The target was an acetyltransferase (GNAT) domain-containing protein from Bacillales, possibly one domain of a longer chain; enzymes of this family typically transfer an acetyl group from acetyl-coenzyme A. All structures and binding effects reported here are computed predictions, and none was measured.

Target sequence: MNIRKLDQGEACPMDLLLLADPSPSIVMAYVKRGDCFVAEREGQMIGTYVLLPTRPETVELVNVAVAEKWQGKGIGKQMVLHALR

The site combined a strand, Thr58 to Val64, with a helix face formed by Gly76, Lys77, Val80, Leu81, Ala83 and Leu84. Ala20, Asp21, Leu51 and Glu57 lay at its edges. Much of this surface was nonpolar, with charge at Asp21, Glu57, Glu60, Lys77 and Arg85.

The binder was an 85-residue miniprotein, and its starting sequence served as the first template.

Starting design: SAARERARRLRRVRIRNLPPERFAEIAADLVDALGLWNVGGLPLLAFRGPTELEVHVPDEEEVRAFVRRKGLEDVVTVELLPPPQ

Co-folded model of the target and the binder:
Amino acid sequence: MNIRKLDQGEACPMDLLLLADPSPSIVMAYVKRGDCFVAEREGQMIGTYVLLPTRPETVELVNVAVAEKWQGKGIGKQMVLHALR
Amino acid sequence: SAARERARRLRRVRIRNLPPERFAEIAADLVDALGLWNVGGLPLLAFRGPTELEVHVPDEEEVRAFVRRKGLEDVVTVELLPPPQ
Repeated sequence: MNIRKLDQGEACPMDLLLLADPSPSIVMAYVKRGDCFVAEREGQMIGTYVLLPTRPETVELVNVAVAEKWQGKGIGKQMVLHALR
Repeated sequence: SAARERARRLRRVRIRNLPPERFAEIAADLVDALGLWNVGGLPLLAFRGPTELEVHVPDEEEVRAFVRRKGLEDVVTVELLPPPQ
């Protein structure tokens, strides 16, 4: 499994982000302001998370999503580990 | 939004004085223990440097129990924060 930041101009994984937060306009707003990361396996995006600096010295994890067929396998925990290291 | 309404029913809990060398491990274990997968909108986890975490939970005892299970009860401070305005 590979975890990476989205490239500039790369489409964000809206299907995954909306799984966690079903408000498309709100999701688009904070993805623009923050950093979106994806977890990939075999060329498939299986998870995503978004980090957002919201206050001085404070970063928020505002979206963590794992694709339904990949849930319950510790992928969310692995993403948080990578986000905070 | 639904995420915002859900967050209003949650308690804001801060953990301070986390050991920096275990920060990512503890944060990932906390997300796992609280089941914060496929959740988005307002902050799931907020952090300020490698020593402070904030989470939204229905009951702050979930966080205190987690801290005890990690053996951190005498190391960290758990604070119940006032609700946002």

In the starting model, the binder's strand 2 ran along the target strand: Leu44, Leu45 and Phe47 made backbone hydrogen bonds to Leu61 and Val59, and Phe47 also lay against Leu51, Val59 and Leu84. Binder helix 2 covered the target helix through Phe23, Ala24, Ala28 and Val31, while Asp29 formed a salt bridge with Lys77. The loop from Trp37 to Pro43 spanned the space between them.

The first design carried E25I/V31I/L45K, two substitutions in helix 2 and one in strand 2. It was level with the template by the score, so the template was kept. Ile25 settled against the target's Leu81, which Glu25 had only grazed, and Ile31 kept the contact with Val80. Lys45 exchanged Leu45's contact and backbone hydrogen bonding with Leu61 for a salt bridge with Glu60. Loop hydrogen bonds from Val39 and Gly41 were lost, which may have offset the new contacts.

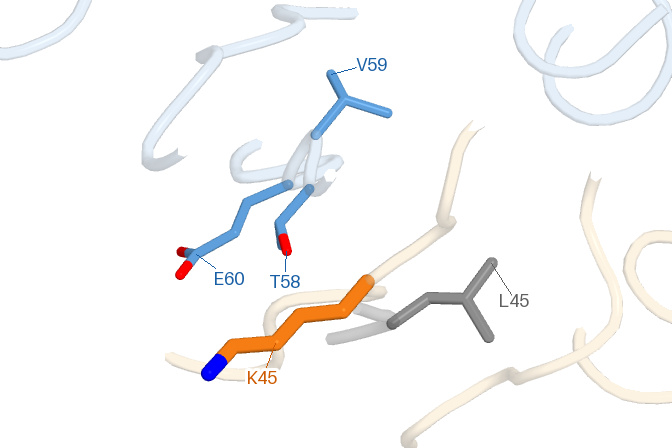
Close-up of L45K, with the old side chain in gray, the new one in orange and the target's Thr58, Val59 and Glu60 in blue; the old binder is laid onto the new pose. Each close-up shows one of several predicted models, with close polar atoms joined by dashes; the text counts only contacts that most of the models share.

The next design tested G49K, in the loop just after strand 2. Its predicted binding was essentially unchanged, and the template stayed as it was. Gly49 had made only marginal contact with the target's Glu57, whereas Lys49 lay against it. At the same time, Arg48 lost its own contact with Glu57, and Leu44 lost contacts with Val62 and Asn63. One basic residue appears to have replaced another beside the same acid.

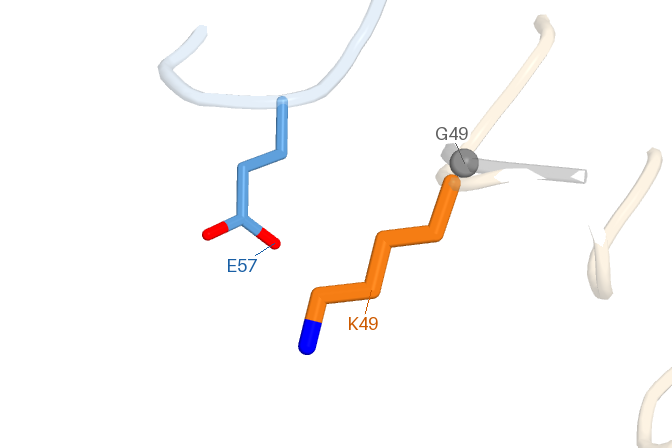
Close-up of G49K beside the target's Glu57.

N38V/G40I/L45G then altered two loop positions and one in strand 2. This design was a far poorer predicted binder and was not carried forward. In the template, Asn38 touched Leu19 and hydrogen-bonded with Val64 and Val66, Gly40 bonded to Ala20 through its backbone, and Leu45 paired with and covered Leu61. The variant had no reliably placed interface, so its contacts cannot be read. Removing the Leu45 side chain probably cost nonpolar contact, but the three effects cannot be separated.

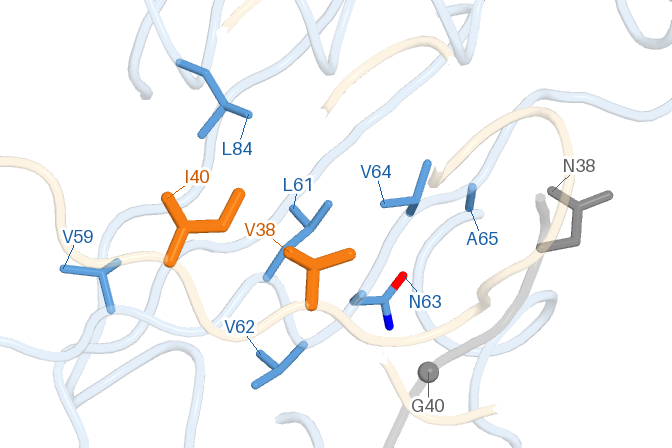
Close-up of N38V and G40I near the target's Val62, Asn63 and Val64, with the variant laid onto the earlier design's pose.

A24W was a single substitution in helix 2, where Ala24 rested on the target's Leu84. It was predicted to impair binding severely, and the template was retained. No trustworthy placement was obtained for Trp24. The likeliest reason is size: a large aromatic side chain had to fit where a methyl group had been.

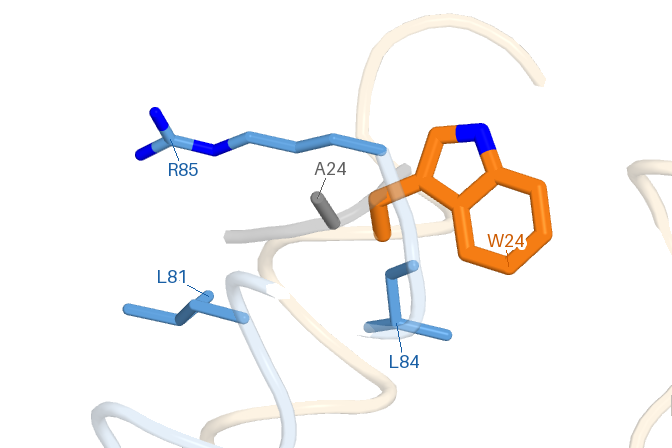
Close-up of A24W near the target's Leu81, Leu84 and Arg85.

V31P/D32S/R48Q changed two neighboring residues in helix 2 and one in strand 2. By the score the design matched the template, which again stayed in place. Pro31 lost Val31's contact with the target's Val80, and Ser32 lost Asp32's slight touch on Lys77, while Gln48 still lay against Glu57. Asn38 lost its hydrogen bonds, but Ala27, Trp37 and Pro43 gained nonpolar contacts. These gains may have balanced the losses.

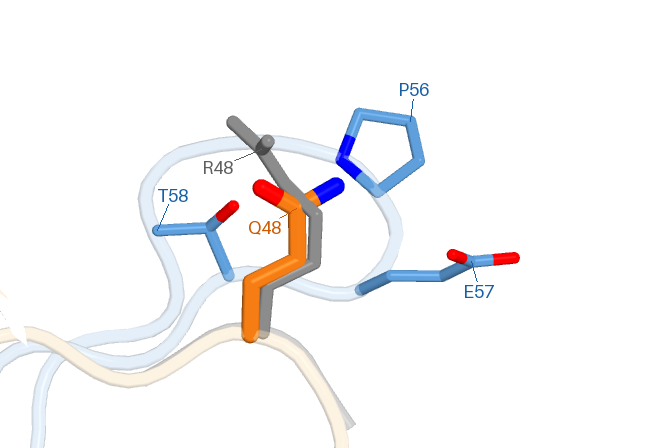
Close-up of R48Q near the target's Pro56, Glu57 and Thr58.

A3K/F47I/G49A combined substitutions in helix 1, strand 2 and the following loop. The design was a better predicted binder and became the new template. Lys3 came only marginally near the target's Ala20 and Pro22, and Ala49 touched Glu57 as lightly as Gly49 had. Ile47 kept the backbone hydrogen bonding with Val59 and the contact with Leu84, but no longer covered Leu51 or Val59. Trp37 gained contacts with Val64 and Val80. The direct contacts do not explain the improvement, and no single substitution can be credited.

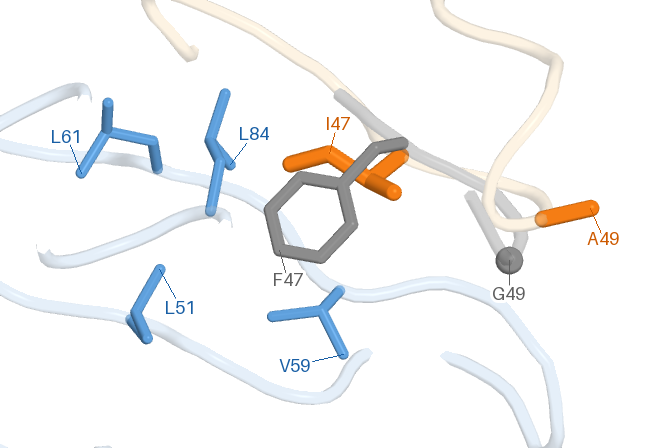
Close-up of F47I and G49A near the target's Leu51, Val59, Leu61 and Leu84.

L44W was placed in strand 2 of this new template. The design was inferior by the score, and the template did not change. Leu44 had paired with the target's Leu61 through the backbone and covered Leu61, Asn63 and Val64; Trp44 lost all of this and lay against Glu60 instead. The larger side chain probably could not be accommodated without disturbing the strand pairing.

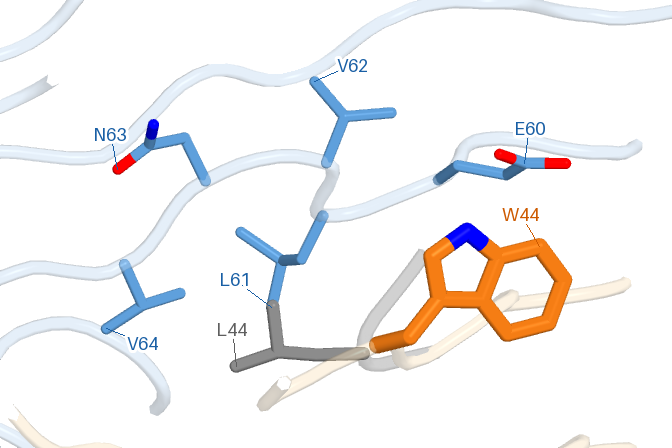
Close-up of L44W near the target's Glu60, Leu61, Val62, Asn63 and Val64.

P43D, in the loop leading into strand 2, was predicted to impair binding, and the template was kept. Pro43 had lain against the target's Glu60, but Asp43 had no lasting contact. Leu44 next to it also lost its backbone hydrogen bonding with Leu61, although Val31, Asp32 and Asn38 gained contacts elsewhere. An acidic side chain near Glu60 would be expected to meet repulsion.

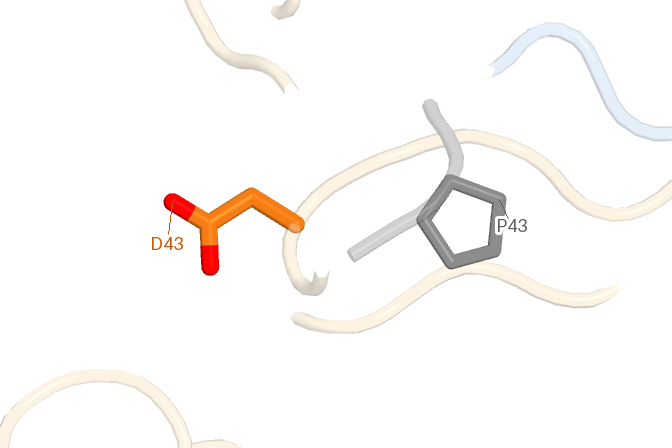
Close-up of P43D, with the old binder laid onto the new pose and no target residue close enough to be drawn.

L44I returned to strand 2 with a side chain of similar size. It was neither better nor worse as a predicted binder, so the template stood. Ile44 reproduced every contact of Leu44: backbone pairing with the target's Leu61 and packing against Leu61, Asn63 and Val64. Two nonpolar side chains of like size were apparently interchangeable here.

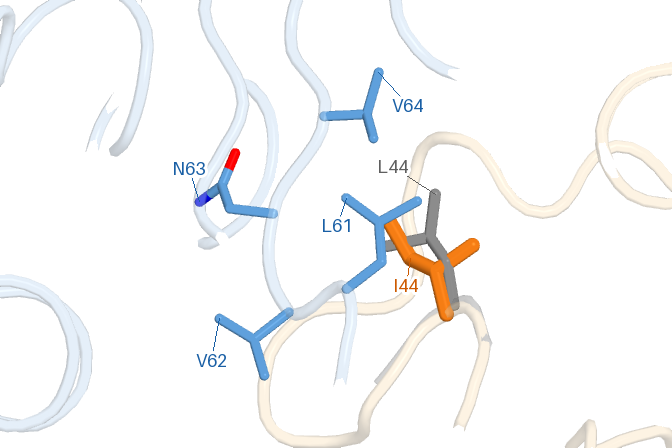
Close-up of L44I near the target's Leu61, Val62, Asn63 and Val64.

N38V/G41R/I47R placed a nonpolar residue and an arginine in the loop and a second arginine in strand 2. The result was a far poorer predicted binder, and the template was not replaced. Val38 made only light contacts with the target, and Arg41 lay against Glu60. Arg47 lost both the backbone hydrogen bonding with Val59 and the contact with Leu84, and the binder adopted a different pose. A charged side chain at 47 suits nonpolar Leu84 poorly, though the three effects remain entangled.

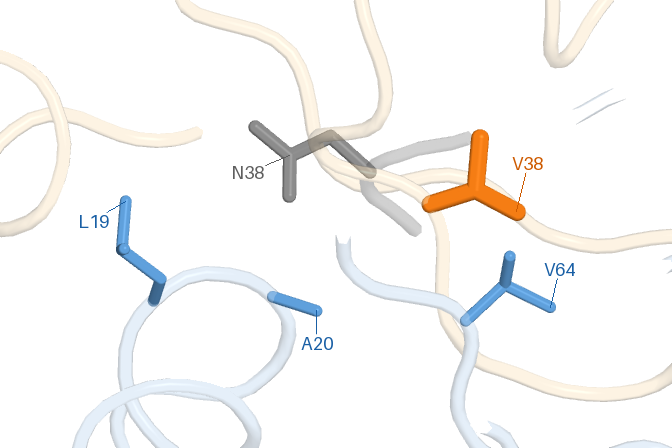
Close-up of N38V near the target's Leu19, Ala20 and Val64.

I47Y tested an aromatic residue at the same strand 2 position. This design was superior by the score and became the template. Tyr47 kept the backbone hydrogen bonding with the target's Val59 and the contact with Leu84, and its side chain also covered Val59. Asp32 gained a contact with Lys77, and Leu45 one with Leu84. As this was a lone substitution, the predicted gain belongs to it, probably because the larger aromatic side chain covered more nonpolar surface.

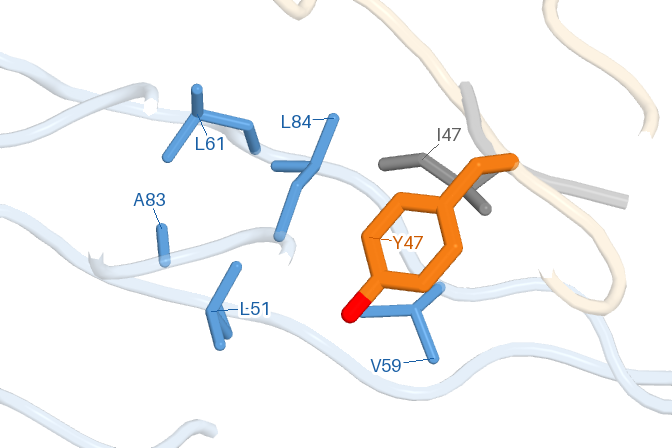
Close-up of I47Y near the target's Leu51, Val59, Leu61, Ala83 and Leu84.

Y47E put an acidic residue at that position. It was predicted to impair binding severely, and Tyr47 was retained in the template. The model gave no dependable placement for Glu47, so no replacement contacts can be described. A charged side chain would be a poor match for the nonpolar surface of Val59 and Leu84 that Tyr47 had covered.

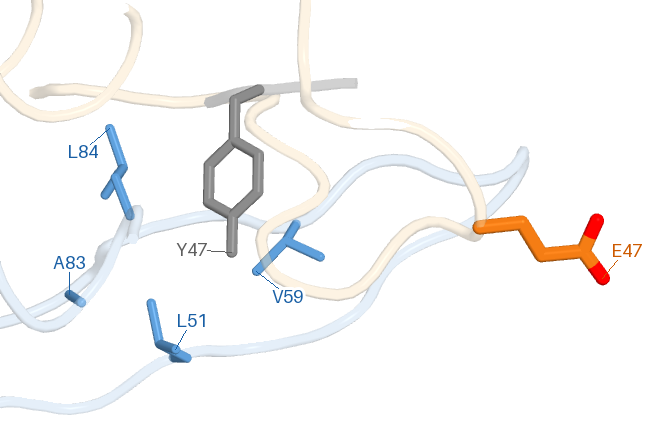
Close-up of Y47E near the target's Leu51, Val59, Ala83 and Leu84, with the variant laid onto the earlier design's pose.

A24L/A46W/Y47H enlarged one helix 2 residue and changed two neighbors in strand 2. By the score the design was far inferior, and the template remained. Leu24 lost contact with the target's Leu81 but kept Leu84 and Arg85. Trp46 took over much of the role of Tyr47, reaching Leu51, Val59, Ala83 and Leu84, while His47 barely met Glu57 and Thr58. The pose shifted, and Leu44 lost Asn63 and Val64. Trp46's new contacts evidently did not compensate, but the cause cannot be assigned to one substitution.

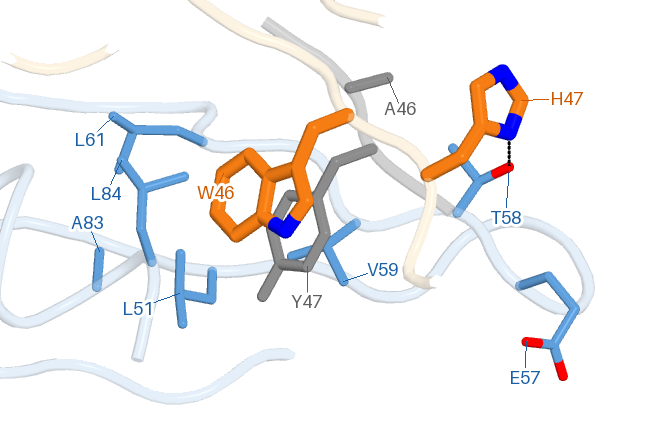
Close-up of A46W and Y47H near the target's Leu51, Glu57, Val59, Ala83 and Leu84.

A24Y tested an aromatic residue in helix 2 by itself. It was a far poorer predicted binder, and the template was unchanged. Tyr24 still lay against the target's Leu84 and Arg85 but lost Leu81. Phe23 lost its contact with Leu84, and Ala28 its contact with Val80. New hydrogen bonds from Lys3 and Gly41 did not make up for this. The added bulk probably disturbed the close packing of the helix.

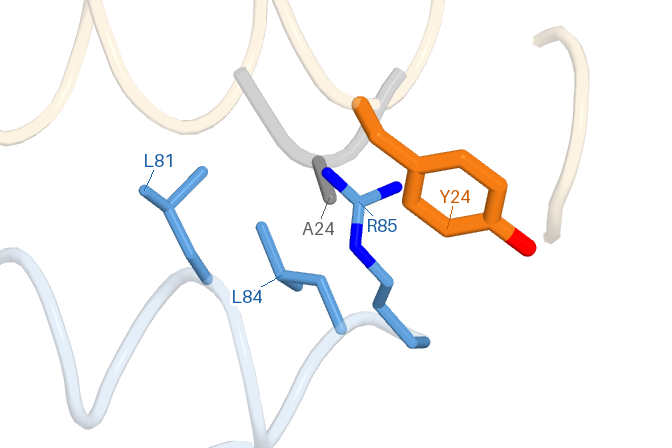
Close-up of A24Y near the target's Leu81, Leu84 and Arg85.

A24Q/V31I/Y47F joined two helix 2 substitutions to one in strand 2. Its predicted binding was far worse, and the template was kept. Phe47 preserved the contacts of Tyr47 with the target's Val59 and Leu84, and Ile31 those of Val31 with Val80. Gln24, however, kept only Leu84 of the three residues Ala24 had touched. Asn38 and Val39 gained hydrogen bonds, without evident benefit. The lost contacts point toward position 24, but the combination does not prove it.

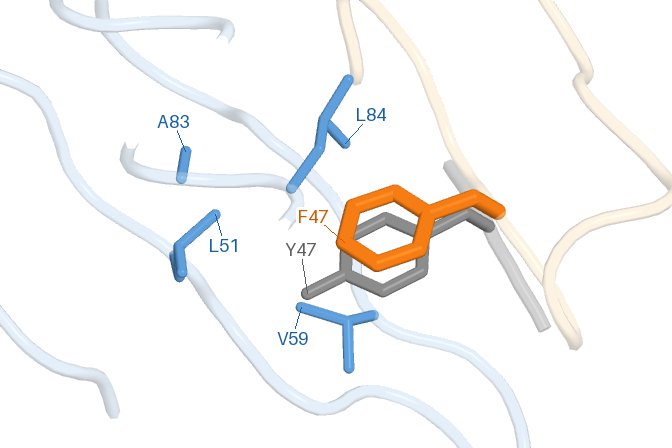
Close-up of Y47F near the target's Leu51, Val59, Ala83 and Leu84.

F23Y/D32Y/L53S changed two residues in helix 2 and one in strand 3. The design was far inferior by the score, leaving the template in place. Tyr23 still covered the target's Leu84, and Tyr32 lay against Gly76 and Lys77 with a hydrogen bond to the Gly76 backbone. Ser53 lost Leu53's faint contact with Leu84, and Trp37 lost Val64 and Gly76. These changes do not clearly account for so large a drop.

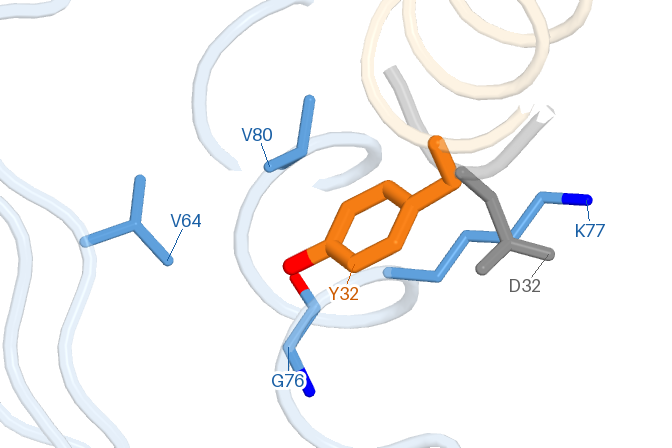
Close-up of D32Y near the target's Val64, Gly76, Lys77 and Val80.

A24K/Y47S/L53D placed polar or charged residues in helix 2, strand 2 and strand 3. It was predicted to impair binding severely and was not carried forward. The template's Ala24 and Tyr47 had covered Leu81, Val59 and Leu84 on the target, whereas the variant had no credible placement from which to read contacts. Loss of nonpolar surface is a reasonable inference, but the substitutions were not tested separately.

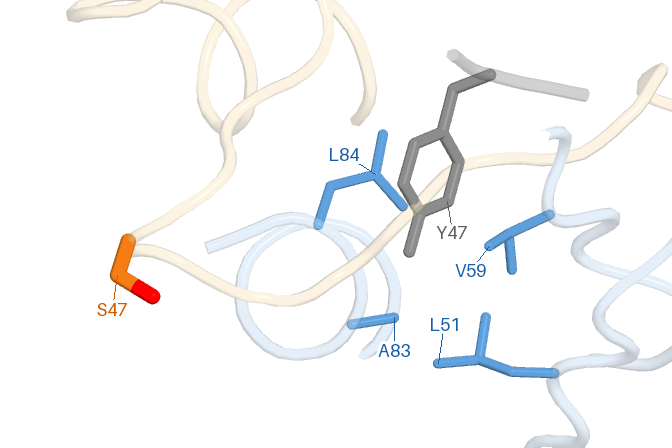
Close-up of Y47S near the target's Leu51, Val59, Ala83 and Leu84, with the variant laid onto the earlier design's pose.

A24E brought an acidic residue to helix 2, close to the target's Arg85. The design was a far poorer predicted binder, and Ala24 stayed in the template. Glu24 touched Leu84 and Arg85 but formed no salt bridge, and contact with Leu81 was lost. Arg48 gained a salt bridge with Glu57, and Tyr47 a hydrogen bond to the Ala83 backbone, yet neither rescued the prediction. The longer, charged side chain probably fitted this tight nonpolar contact badly.

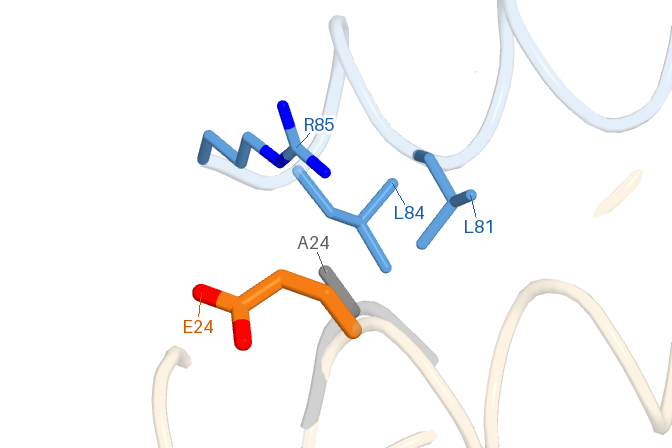
Close-up of A24E near the target's Leu81, Leu84 and Arg85.

K3A/N38K/R48K altered helix 1, the loop and strand 2. This design was a better predicted binder and replaced the template. Neither Lys3 nor Ala3 had a lasting contact, and Lys38 gave up Asn38's contact with the target's Ala20. Lys48 kept the contact with Glu57 and added a salt bridge, while Val39 gained a contact with Asp21. The new pairing of opposite charges may have helped, but the contribution of each substitution was not isolated.

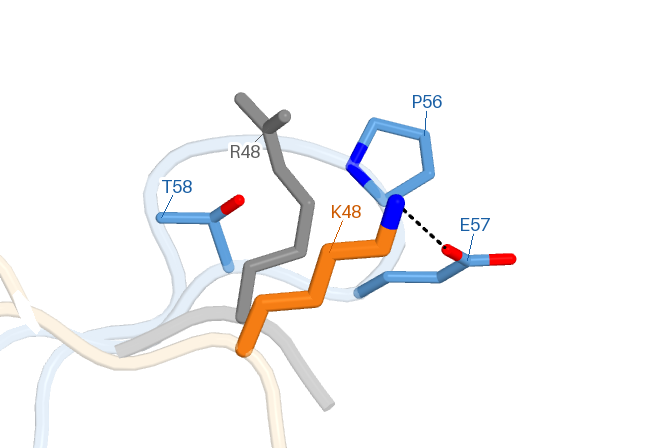
Close-up of R48K near the target's Pro56, Glu57 and Thr58.

That last design was the best overall, with far stronger predicted binding than the starting design and a confidently modelled interface. It differed from the start by N38K/F47Y/R48K/G49A, position 3 having returned to alanine.

Final design: SAARERARRLRRVRIRNLPPERFAEIAADLVDALGLWKVGGLPLLAYKAPTELEVHVPDEEEVRAFVRRKGLEDVVTVELLPPPQ

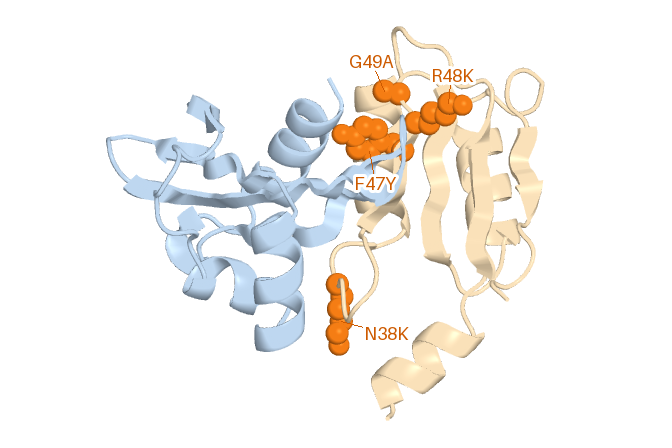
The whole final complex, with the target in pale blue, the binder in pale orange and the side chains that differ from the start as orange spheres.

Taken together, the predictions favored a binder that covered the target's Val59, Leu61 and Leu84 with nonpolar side chains and placed charge only at the edges. Position 47 carried much of the interface. Tyrosine was predicted to be better than isoleucine there and glutamate far worse, each in a single substitution; arginine, histidine and serine appeared only in poor combinations. Phenylalanine was not tested against tyrosine by itself.

Position 24 called for alanine. Tryptophan, tyrosine and glutamate each failed alone by the score, and leucine, glutamine and lysine failed in company, so bulk facing Leu81 and Leu84 was best avoided. Position 44 accepted leucine or isoleucine but not tryptophan, and proline was preferred to aspartate at position 43, beside Glu60.

At the edges, a basic residue at position 48 suited Glu57, although glutamine was tolerated in one combination and the advantage of lysine over arginine was never isolated. In helix 2, Asp29 and Asp32 both formed salt bridges with Lys77 in the final model, which supports keeping acids there. Position 31 seemed more permissive. Valine at 38 and larger residues at 40 and 41 occurred only in designs with far poorer predicted binding, so changes in that loop warranted caution, though none was tested alone.